The target is a META domain-containing protein from Dokdonia sp. Hel1_53, a marine bacterium, and the chain used here may be only one domain of it. The binder is a nanobody of 112 residues.

Target sequence: MGPRFAGYFTITQLGDKTLMTNRPTFNIDNQLRRIQGFAGCNTYNAAFTEGGGKLEIVAPLATKKACADGMDIEQKFTEALPKVNAFTIEKNILILFDKERNVLLKAKPTDI

Starting binder sequence: EVQLVESGGGLVQAGGSLRLSCVASGITIEDNIMAWYRQPPGNERDWVATILDDRTQYADSVKGRFTVSRDNAKNTLYLQMNSLEPEDTATYYCWDNDNGIWGQGTLVTVSS

Predicted complex (target, then binder):
Amino acid sequence: MGPRFAGYFTITQLGDKTLMTNRPTFNIDNQLRRIQGFAGCNTYNAAFTEGGGKLEIVAPLATKKACADGMDIEQKFTEALPKVNAFTIEKNILILFDKERNVLLKAKPTDI
Amino acid sequence: EVQLVESGGGLVQAGGSLRLSCVASGITIEDNIMAWYRQPPGNERDWVATILDDRTQYADSVKGRFTVSRDNAKNTLYLQMNSLEPEDTATYYCWDNDNGIWGQGTLVTVSS
């Protein structure tokens, strides 16, 4: 039985770019089937379904403030969410994939 | 200090209506993603509804019967619950997505 889509993660790679600042986060509650977090500037919330390593993120909402930094990261993150088709969590590293198994993003556990 | 305080719960007959309120203090909720969750007795907490500006989302089990809204002048979130069923019996919680804050809950009991 594979890991459930759950936990607290900070994105370190988005597409082919390593992120140094304004890192989006995933706060994943598998019981509630909800994701909440930081998207680069704004906060967001979304629902998800998952089973057998498949993952669909649905109906995201995000706040609409303007920031001096992070808007480009947020745009790329937001554009990635509807492409998500699958995930893995191995050695506490979260990786999201599109339906063609291209890596959309990688994330490490959030420091507390 | 940030607080969310729910009210309006109580005992109601099936087919009846209630309006829940969630008053926020210490923050302004106008620009935040706000949500209602509920916890039925002996069960886990479930998502009910989410609002951001004029955009709303509902769990399938409550669509057409429940309406989330807010009054920004009063810094208050509402849940209008119509056509109540015994299965709607739960403690209802207000959630501020952007600050990660739960209210203390208000109990709704729906009897036949």
């Amino acid at each position: 039985m594979g890991p459930r889509f759950a936990g607290y993660f900070t994105i370190t790679q988005l597409g082919d770019k390593t992120l140094m600042t304004n890192r989006p986060t995933f706060n994943i509650d598998n019981q509630l089937r909800r994701i909440q977090g930081f998207a680069g500037c704004n906060t967001y919330n979304a629902a998800f379904t998952e089973g057998g390593g498949k993952l669909e993120i649905v109906a995201p909402l995000a706040t609409k403030k303007a920031c001096a930094d992070g808007m480009d990261i947020e745009q790329k993150f937001t554009e990635a969410l509807p492409k998500v088709n699958a995930f893995t969590i191995e050695k506490n590293i979260l990786i999201l994939f599109d339906k063609e198994r291209n890596v959309l993003l990688k994330a490490k556990p959030t420091d507390i | 200090e940030v607080q969310l305080v729910e009210s309006g719960g109580g005992l109601v007959q099936a087919g009846g209506s209630l309006r829940l309120s969630c008053v926020a203090s210490g923050i302004t909720i106008e620009d935040n993603i706000m949500a209602w969750y509920r916890q039925p007795p002996g069960n886990e907490r479930d998502w009910v509804a989410t609002i951001l500006d004029d955009r709303t989302q509902y769990a399938d089990s409550v669509k057409g019967r429940f309406t989330v809204s807010r009054d920004n002048a009063k810094n208050t979130l509402y849940l209008q619950m119509n056509s109540l069923e015994p299965e709607d019996t739960a403690t209802y919680y207000c959630w501020d997505n952007d600050n990660g804050i739960w209210g203390q809950g208000t109990l709704v009991t729906v009897s036949s």

Residues in both chains are numbered sequentially along the sequences shown, so binder numbers do not follow an antibody numbering scheme.

The site on the target combines strands and loops. The strands contribute Y8, N27, R34, Q36, T43, Y44 and N45; the loops contribute Q31, L32, A59, L61, A62, T63 and K64. The chemistry is mixed. L61 and A62 offer a greasy patch with Y44 close to it, while Q36, T43 and N45 present polar groups, and R34 and K64 carry positive charge.

The starting nanobody meets this surface with all three CDRs and part of its framework. In CDR1, I33 sits against target Y44, N45, L61, A62 and T63. In CDR2, T50, L52 and R55 all touch target L61, L52 also reaches A62 and T63, and Q57 hydrogen-bonds to the backbone of A59. In CDR3, N97 hydrogen-bonds to N45 and to the backbone of Y44, and D98 hydrogen-bonds to T43. From the framework, Y37 and R45 contact target L32, Y37 and W47 contact R34, and E44 hydrogen-bonds to Q31.

Structures and binding effects alike are computed, not measured; plausible as they may be, they remain predictions. Each trial below tests one replacement on the running best, meaning the best-predicted design up to that point, which at first is the starting nanobody.

Trial 1 is G100R, in CDR3. Per the model, binding after G100R, relative to the running best, moves sharply upward. G100 has no side chain to offer and makes no lasting contact with the target. R100 lies against target Q36 and hydrogen-bonds to it. Elsewhere, the hydrogen bond from binder E44 to target Q31 disappears, so the predicted gain comes in spite of that loss. The likely reason is that a long, polar side chain gives CDR3 a partner on the strand where glycine has none. G100R is carried forward.

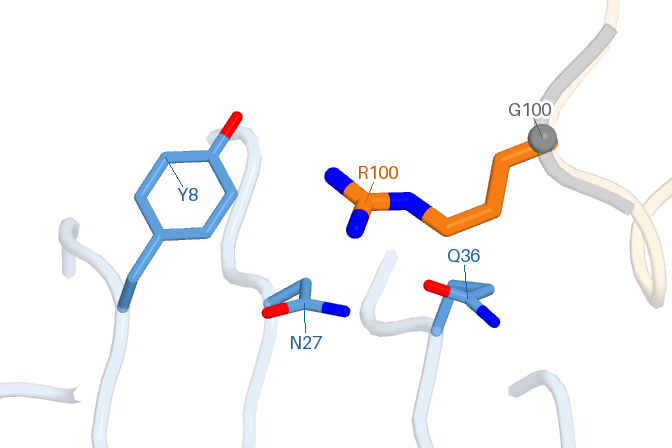
G100R in CDR3, with the old side chain in gray, the new one in orange and target residues Y8, N27 and Q36 in blue. Each close-up shows one of several predicted models, with close polar atoms joined by dashes; the text goes by what most predictions agree on, which may be fewer bonds.

Trial 2 returns to the same position with R100Y. On the matter of R100Y, predicted binding suffers, by a plain margin. Y100 still rests against target Q36, but the hydrogen bond that R100 makes there is gone. Tyrosine is large and aromatic, so bulk is not what is missing; the lost polar interaction probably accounts for the drop. R100 stays.

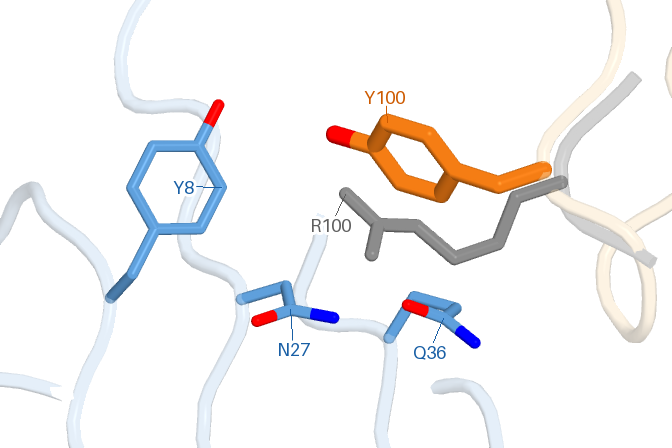
R100Y in CDR3, shown with target residues Y8, N27 and Q36.

Trial 3 is N97G, also in CDR3. The prediction for N97G lists its effect on binding as strongly unfavorable. In the running best, N97 is a busy residue. Its side chain hydrogen-bonds to target N45 and to the backbone of Y44, and its own backbone hydrogen-bonds to Q36. With G97, the model no longer settles on a trustworthy placement, so there are no new contacts to interpret. Glycine lacks the side chain that makes two of those hydrogen bonds, which is probably the heart of the problem. N97 stays.

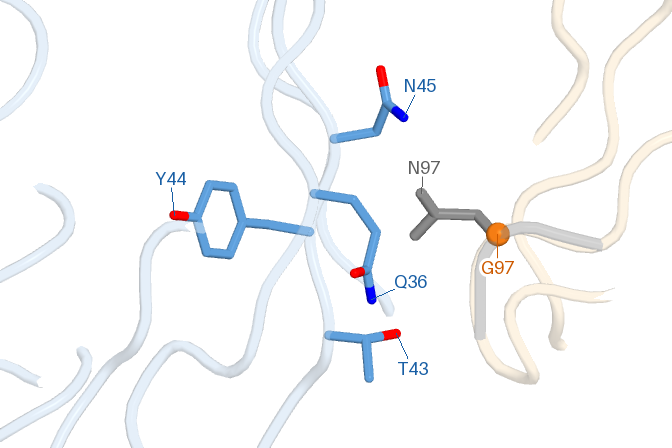
N97G in CDR3, with the variant laid onto the earlier design's pose beside target residues Q36, T43, Y44 and N45.

Trial 4 moves to CDR1 with I33P. Taken on its own, I33P appears to disfavor binding, and by a large predicted margin. I33 lies in the greasy part of the site, touching target Y44, N45, L61, A62 and T63. P33 instead meets L32 and R33, because the whole binder is modelled in a different pose. That makes this more than a local exchange of contacts. One inference is that proline, smaller and differently shaped, cannot replace isoleucine as an anchor in the original pose. I33 stays.

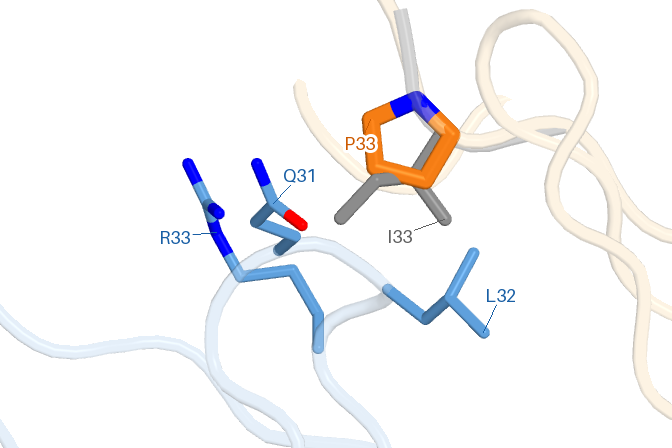
I33P in CDR1, with the old binder laid onto the new pose beside target residues Q31, L32 and R33.

Trial 5 is Q57I, in CDR2. Per the model, binding after Q57I, relative to the running best, moves far downward. The Q57 side chain hydrogen-bonds to the backbone of target A59 and also touches L61. For I57, the predicted placement is too uncertain to read contacts from. Isoleucine is greasy and cannot form a side-chain hydrogen bond, so it would leave the A59 backbone without that partner; this probably outweighs any attraction to nearby L61. Q57 stays.

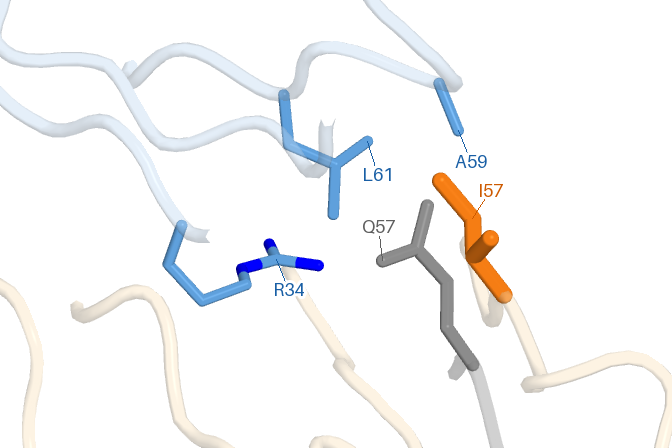
Q57I in CDR2, shown with target residues R34, A59 and L61.

Trial 6 is R100K, at the CDR3 position already tried as glycine and tyrosine. On the matter of R100K, predicted binding suffers badly. K100 keeps its contact with target Q36 but, like Y100, loses the hydrogen bond. Lysine retains arginine's positive charge, so charge alone does not seem to be what makes R100 useful; the hydrogen bond to Q36 remains the better candidate. Why lysine falls further than tyrosine is not clear from these contacts. R100 stays.

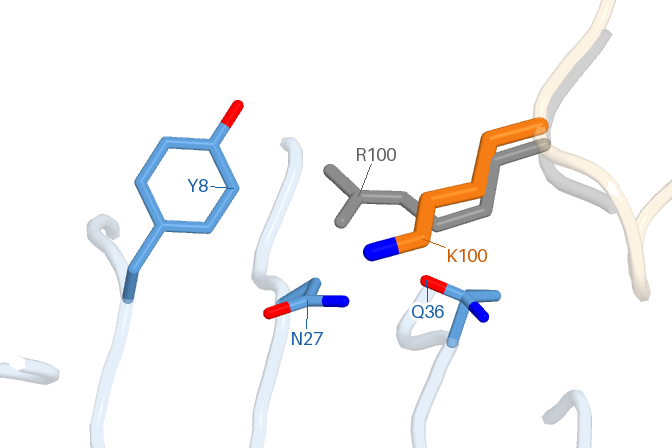
R100K in CDR3, shown with target residues Y8, N27 and Q36.

Trial 7 is D31I, in CDR1. The model lists the effect of D31I on binding as strongly unfavorable. The contacts offer little help here: D31 only grazes target T63, and I31 does the same. The replacement trades a negatively charged side chain for a greasy one, but nothing at the interface shows why that should cost so much. The size of the predicted loss is therefore best left unexplained. D31 stays.

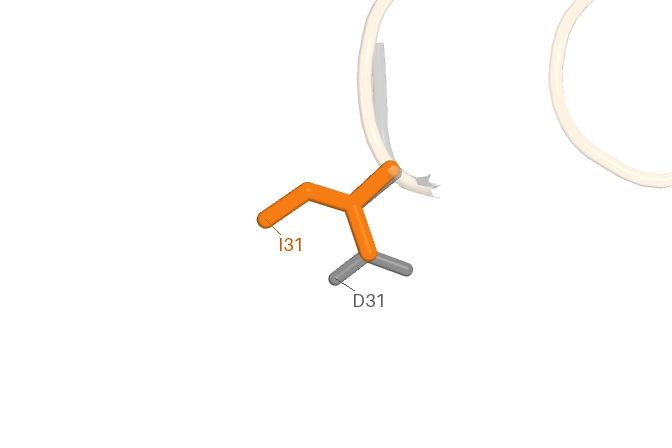
D31I in CDR1, where no target residue is close enough to be drawn.

Trial 8 is N97Q, back in CDR3. Taken on its own, N97Q appears to disfavor binding, again by a large predicted margin. Glutamine carries the same amide group as asparagine on a slightly longer side chain. N97 uses its side chain to bond with target N45 and the Y44 backbone, while its backbone bonds with Q36. Q97 yields no pose the model trusts. The extra length probably puts the amide out of place, which suggests that the right chemical group is not enough unless its size also fits. N97 stays.

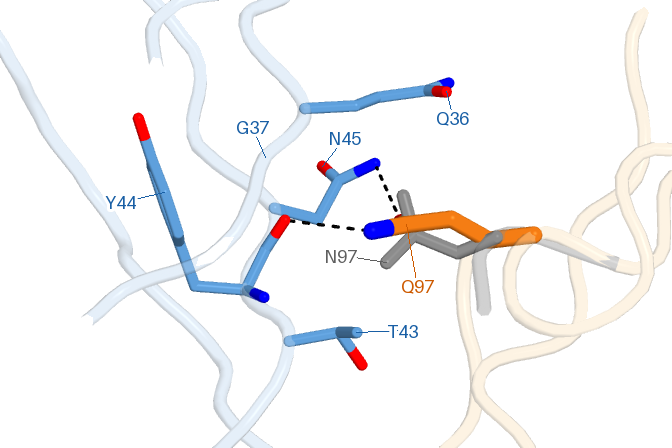
N97Q in CDR3, shown with target residues Q36, G37, T43, Y44 and N45.

Trial 9 is T50L, in CDR2. Per the model, binding after T50L, relative to the running best, moves upward. T50 makes only glancing contact with target R34 and L61. L50 makes a firmer contact with N45. Two hydrogen bonds also appear elsewhere, from binder E44 to target Q31 and from binder Q57 to target R34. Leucine's larger, greasier side chain probably fills space that threonine leaves open, although the contacts cannot show how much of the predicted gain comes from L50 itself and how much from the changes around it. T50L is carried forward.

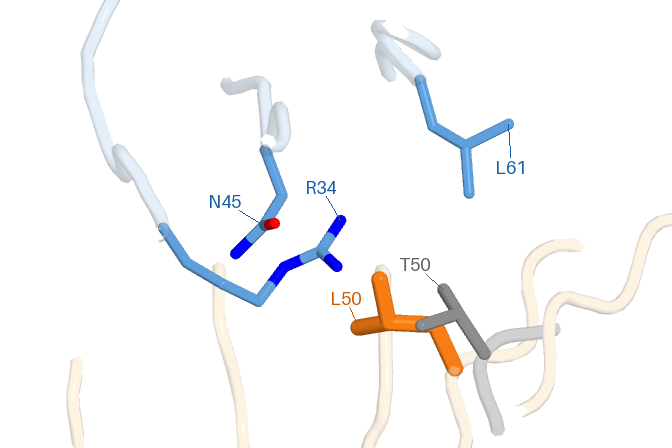
T50L in CDR2, shown with target residues R34, N45 and L61.

Trial 10 is I33L, at the CDR1 anchor. On the matter of I33L, predicted binding suffers severely. I33 touches target Y44, L61, A62 and T63 in the running best. L33 is just as greasy and about the same size, yet the model finds no placement it can stand behind. Since greasiness and bulk barely change, the shape of the side chain may be what matters, but without a reliable pose that is only a suggestion. I33 stays.

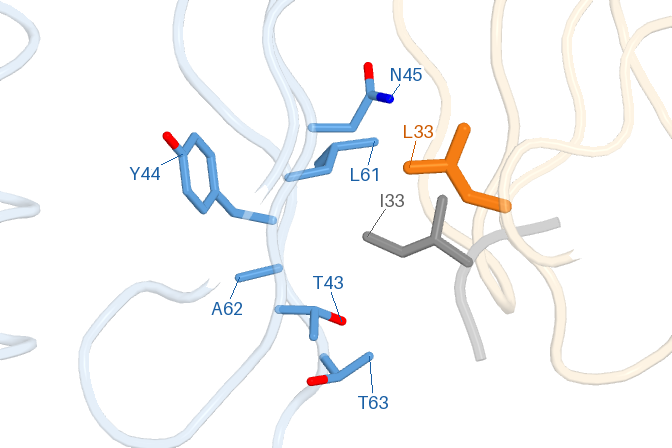
I33L in CDR1, shown with target residues T43, Y44, N45, L61, A62 and T63.

Trial 11 is N97D, in CDR3. The prediction for N97D lists its effect on binding as strongly unfavorable. Aspartate is close to asparagine in size but carries a negative charge in place of the neutral amide. The N97 side chain bonds with target N45 and the Y44 backbone; D97 leaves the model without a dependable pose. Size is nearly unchanged, so the loss probably reflects the need for a neutral amide here. N97 stays.

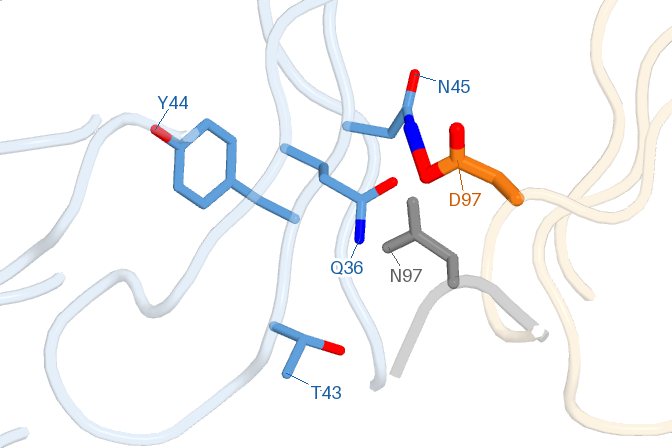
N97D in CDR3, shown with target residues Q36, T43, Y44 and N45.

Trial 12 is N32R, in CDR1. Taken on its own, N32R appears to be binding-neutral in the model. N32 brushes target T63 and does little else, and R32 has no lasting contact at all. With so little interaction at stake, even a large, positively charged side chain seems to be tolerated. The replacement brings no clear gain, so N32 stays.

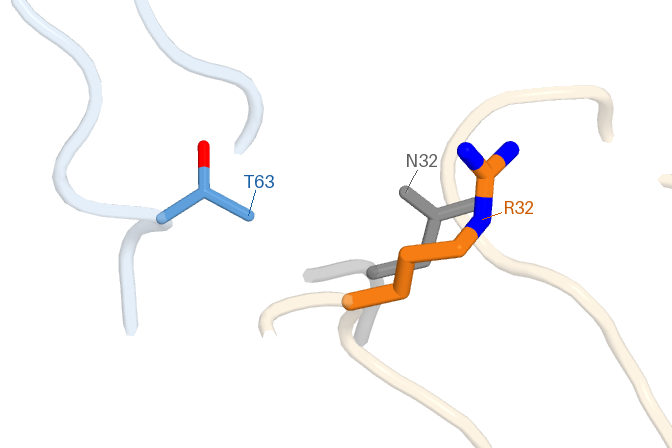
N32R in CDR1, shown with target residue T63.

Trial 13 is N32D, at the same CDR1 position. Per the model, binding after N32D, relative to the running best, moves neither up nor down. The faint touch on target T63 vanishes, and D32 makes no lasting contact. Positive and negative charge thus give much the same prediction here, which fits a side chain that has little to do with the target. N32 stays.

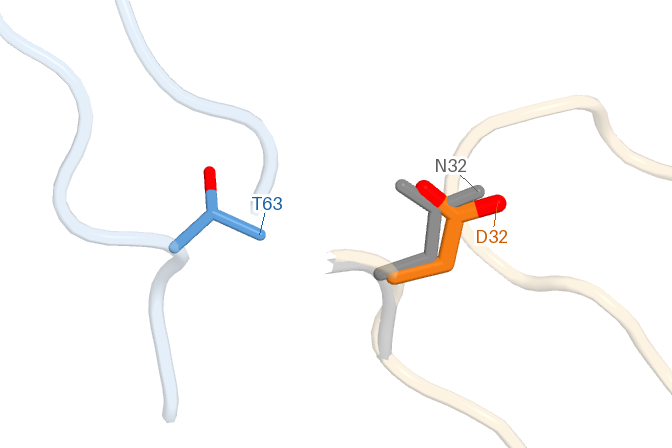
N32D in CDR1, shown with target residue T63.

Trial 14 is N32Y. On the matter of N32Y, predicted binding suffers, by a plain margin. Y32 still only skims target T63, so its large aromatic ring gains nothing visible. The hydrogen bond from binder E44 to target Q31 is lost, but G100R loses the same bond and is still predicted to improve, so this cannot be taken as the full explanation. The contacts leave the cause open. N32 stays.

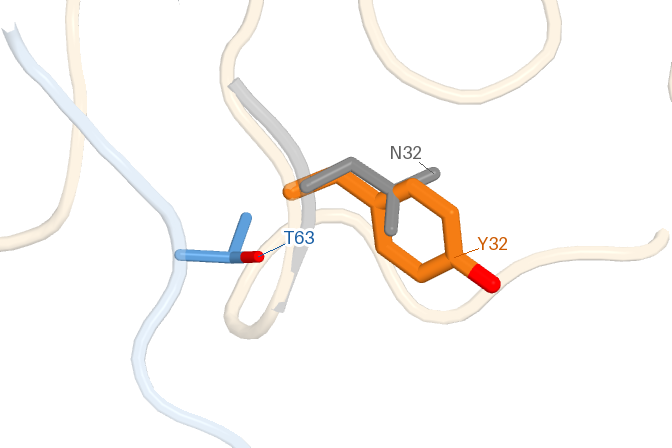
N32Y in CDR1, shown with target residue T63.

Trial 15 is L52Y, in CDR2. The model lists the effect of L52Y on binding as favorable. L52 touches target L61 and T63. Y52 covers L61, A62, T63 and K64, and its side chain hydrogen-bonds to the K64 backbone. The E44 hydrogen bond to target Q31 is lost once more, without reversing the predicted gain. Tyrosine probably suits this loop because it joins a broad aromatic face to a polar hydroxyl, where leucine is only greasy. L52Y is carried forward.

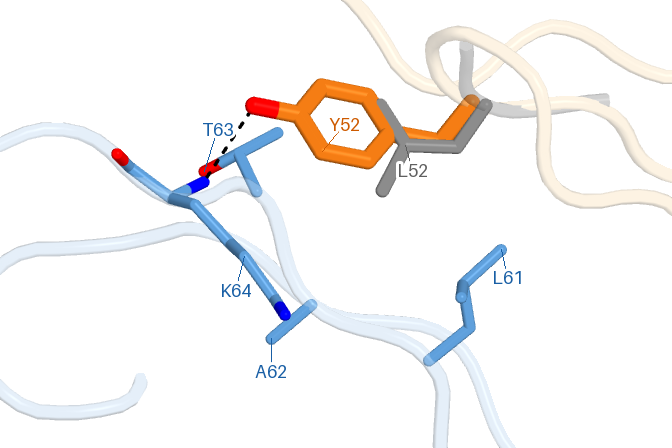
L52Y in CDR2, shown with target residues L61, A62, T63 and K64.

Trial 16 tests N32D again, now alongside Y52. Taken on its own, N32D still appears to be binding-neutral in the model. In this version of the running best, N32 has no lasting contact with the target, and neither does D32. The unchanged prediction fits a position that stands outside the working interface. N32 stays.

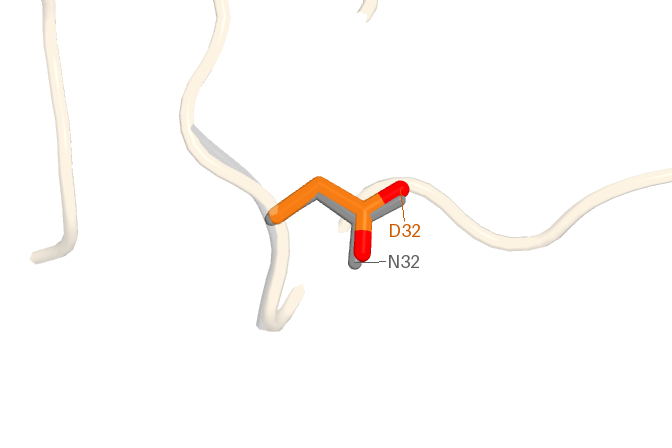
N32D in CDR1 of the design carrying Y52, where no target residue is close enough to be drawn.

Trial 17 is L50K, in CDR2. Per the model, binding after L50K, relative to the running best, moves far downward. L50 rests against target N45, whereas K50 leaves the model with no placement worth reading. Lysine is long enough to make contact but brings a positive charge where leucine is greasy, and that charge is probably poorly accommodated in this part of the interface. L50 stays.

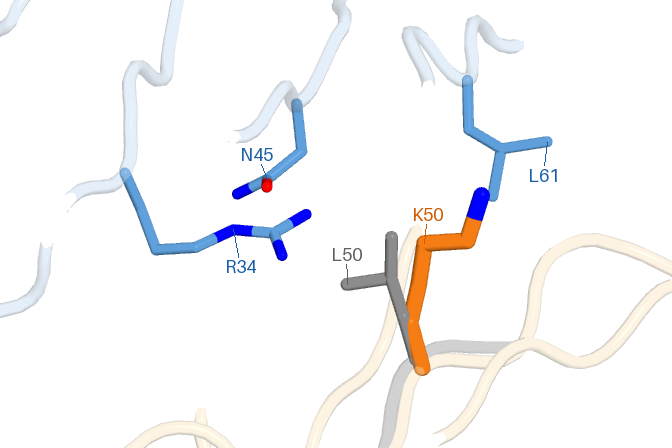
L50K in CDR2, with the variant laid onto the earlier design's pose beside target residues R34, N45 and L61.

Trial 18 brings back Q57I, now in the presence of L50 and Y52. On the matter of Q57I, predicted binding suffers heavily, as it does in the earlier background. Q57 again hydrogen-bonds to the backbone of target A59, and I57 again gives no reliable pose. The changes elsewhere in CDR2 do not remove the apparent need for a polar side chain here. Q57 stays.

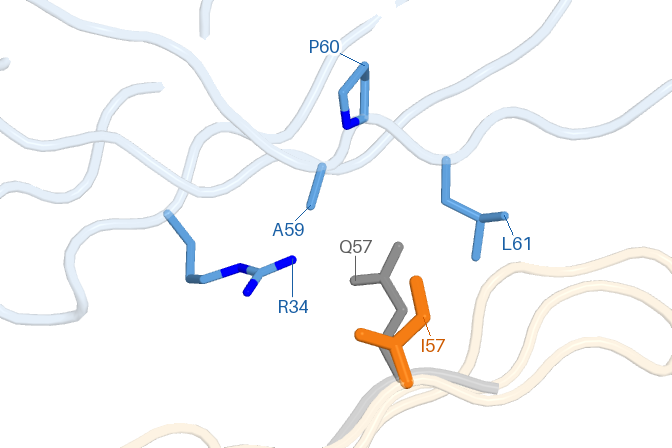
Q57I in CDR2, with the variant laid onto the earlier design's pose beside target residues R34, A59, P60 and L61.

The overall best is therefore the starting nanobody with G100R + T50L + L52Y, and its binding is predicted to be far better than the start.

Final binder sequence: EVQLVESGGGLVQAGGSLRLSCVASGITIEDNIMAWYRQPPGNERDWVALIYDDRTQYADSVKGRFTVSRDNAKNTLYLQMNSLEPEDTATYYCWDNDNRIWGQGTLVTVSS

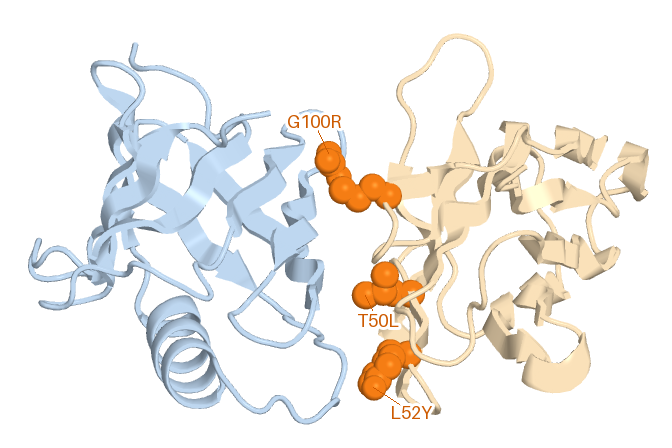
The whole final complex, with the target in pale blue, the binder in pale orange and the side chains that differ from the start as orange spheres.

Taken together, the predictions favor a binder that treats this target as a greasy patch bordered by polar partners. In CDR3, they favor asparagine at 97, whose side chain bonds with target N45 and the Y44 backbone. Glycine, glutamine and aspartate all fare far worse there, so the position seems to need a neutral amide at just that length. At 100, they favor arginine, the only residue tried that hydrogen-bonds to Q36; glycine, tyrosine and lysine do not, and all rank lower. D98, never varied, bonds with T43 and is a reasonable residue to keep.

Over the greasy patch, the predictions favor isoleucine at 33, against Y44, L61, A62 and T63. Neither proline nor leucine replaces it, so a greasy side chain alone is not enough. In CDR2, position 50 favors leucine over threonine and strongly disfavors lysine. Position 52 favors tyrosine over leucine, with contact across L61 to K64 and a hydrogen bond to the K64 backbone. Position 57 favors glutamine, which bonds with the A59 backbone; isoleucine fails there in both backgrounds tried.

At the edge, position 32 offers little: arginine and aspartate change nothing, and tyrosine does harm. D31 is best left alone, since isoleucine is predicted to be costly there for reasons the contacts do not reveal. The E44 bond to Q31 comes and goes while predictions improve, so it looks like a poor guide to progress. One untested concern remains in the final model: binder R55 touches L61 but sits near K64, which has the same positive charge. A neutral side chain at 55 is a sensible next question, not a settled improvement.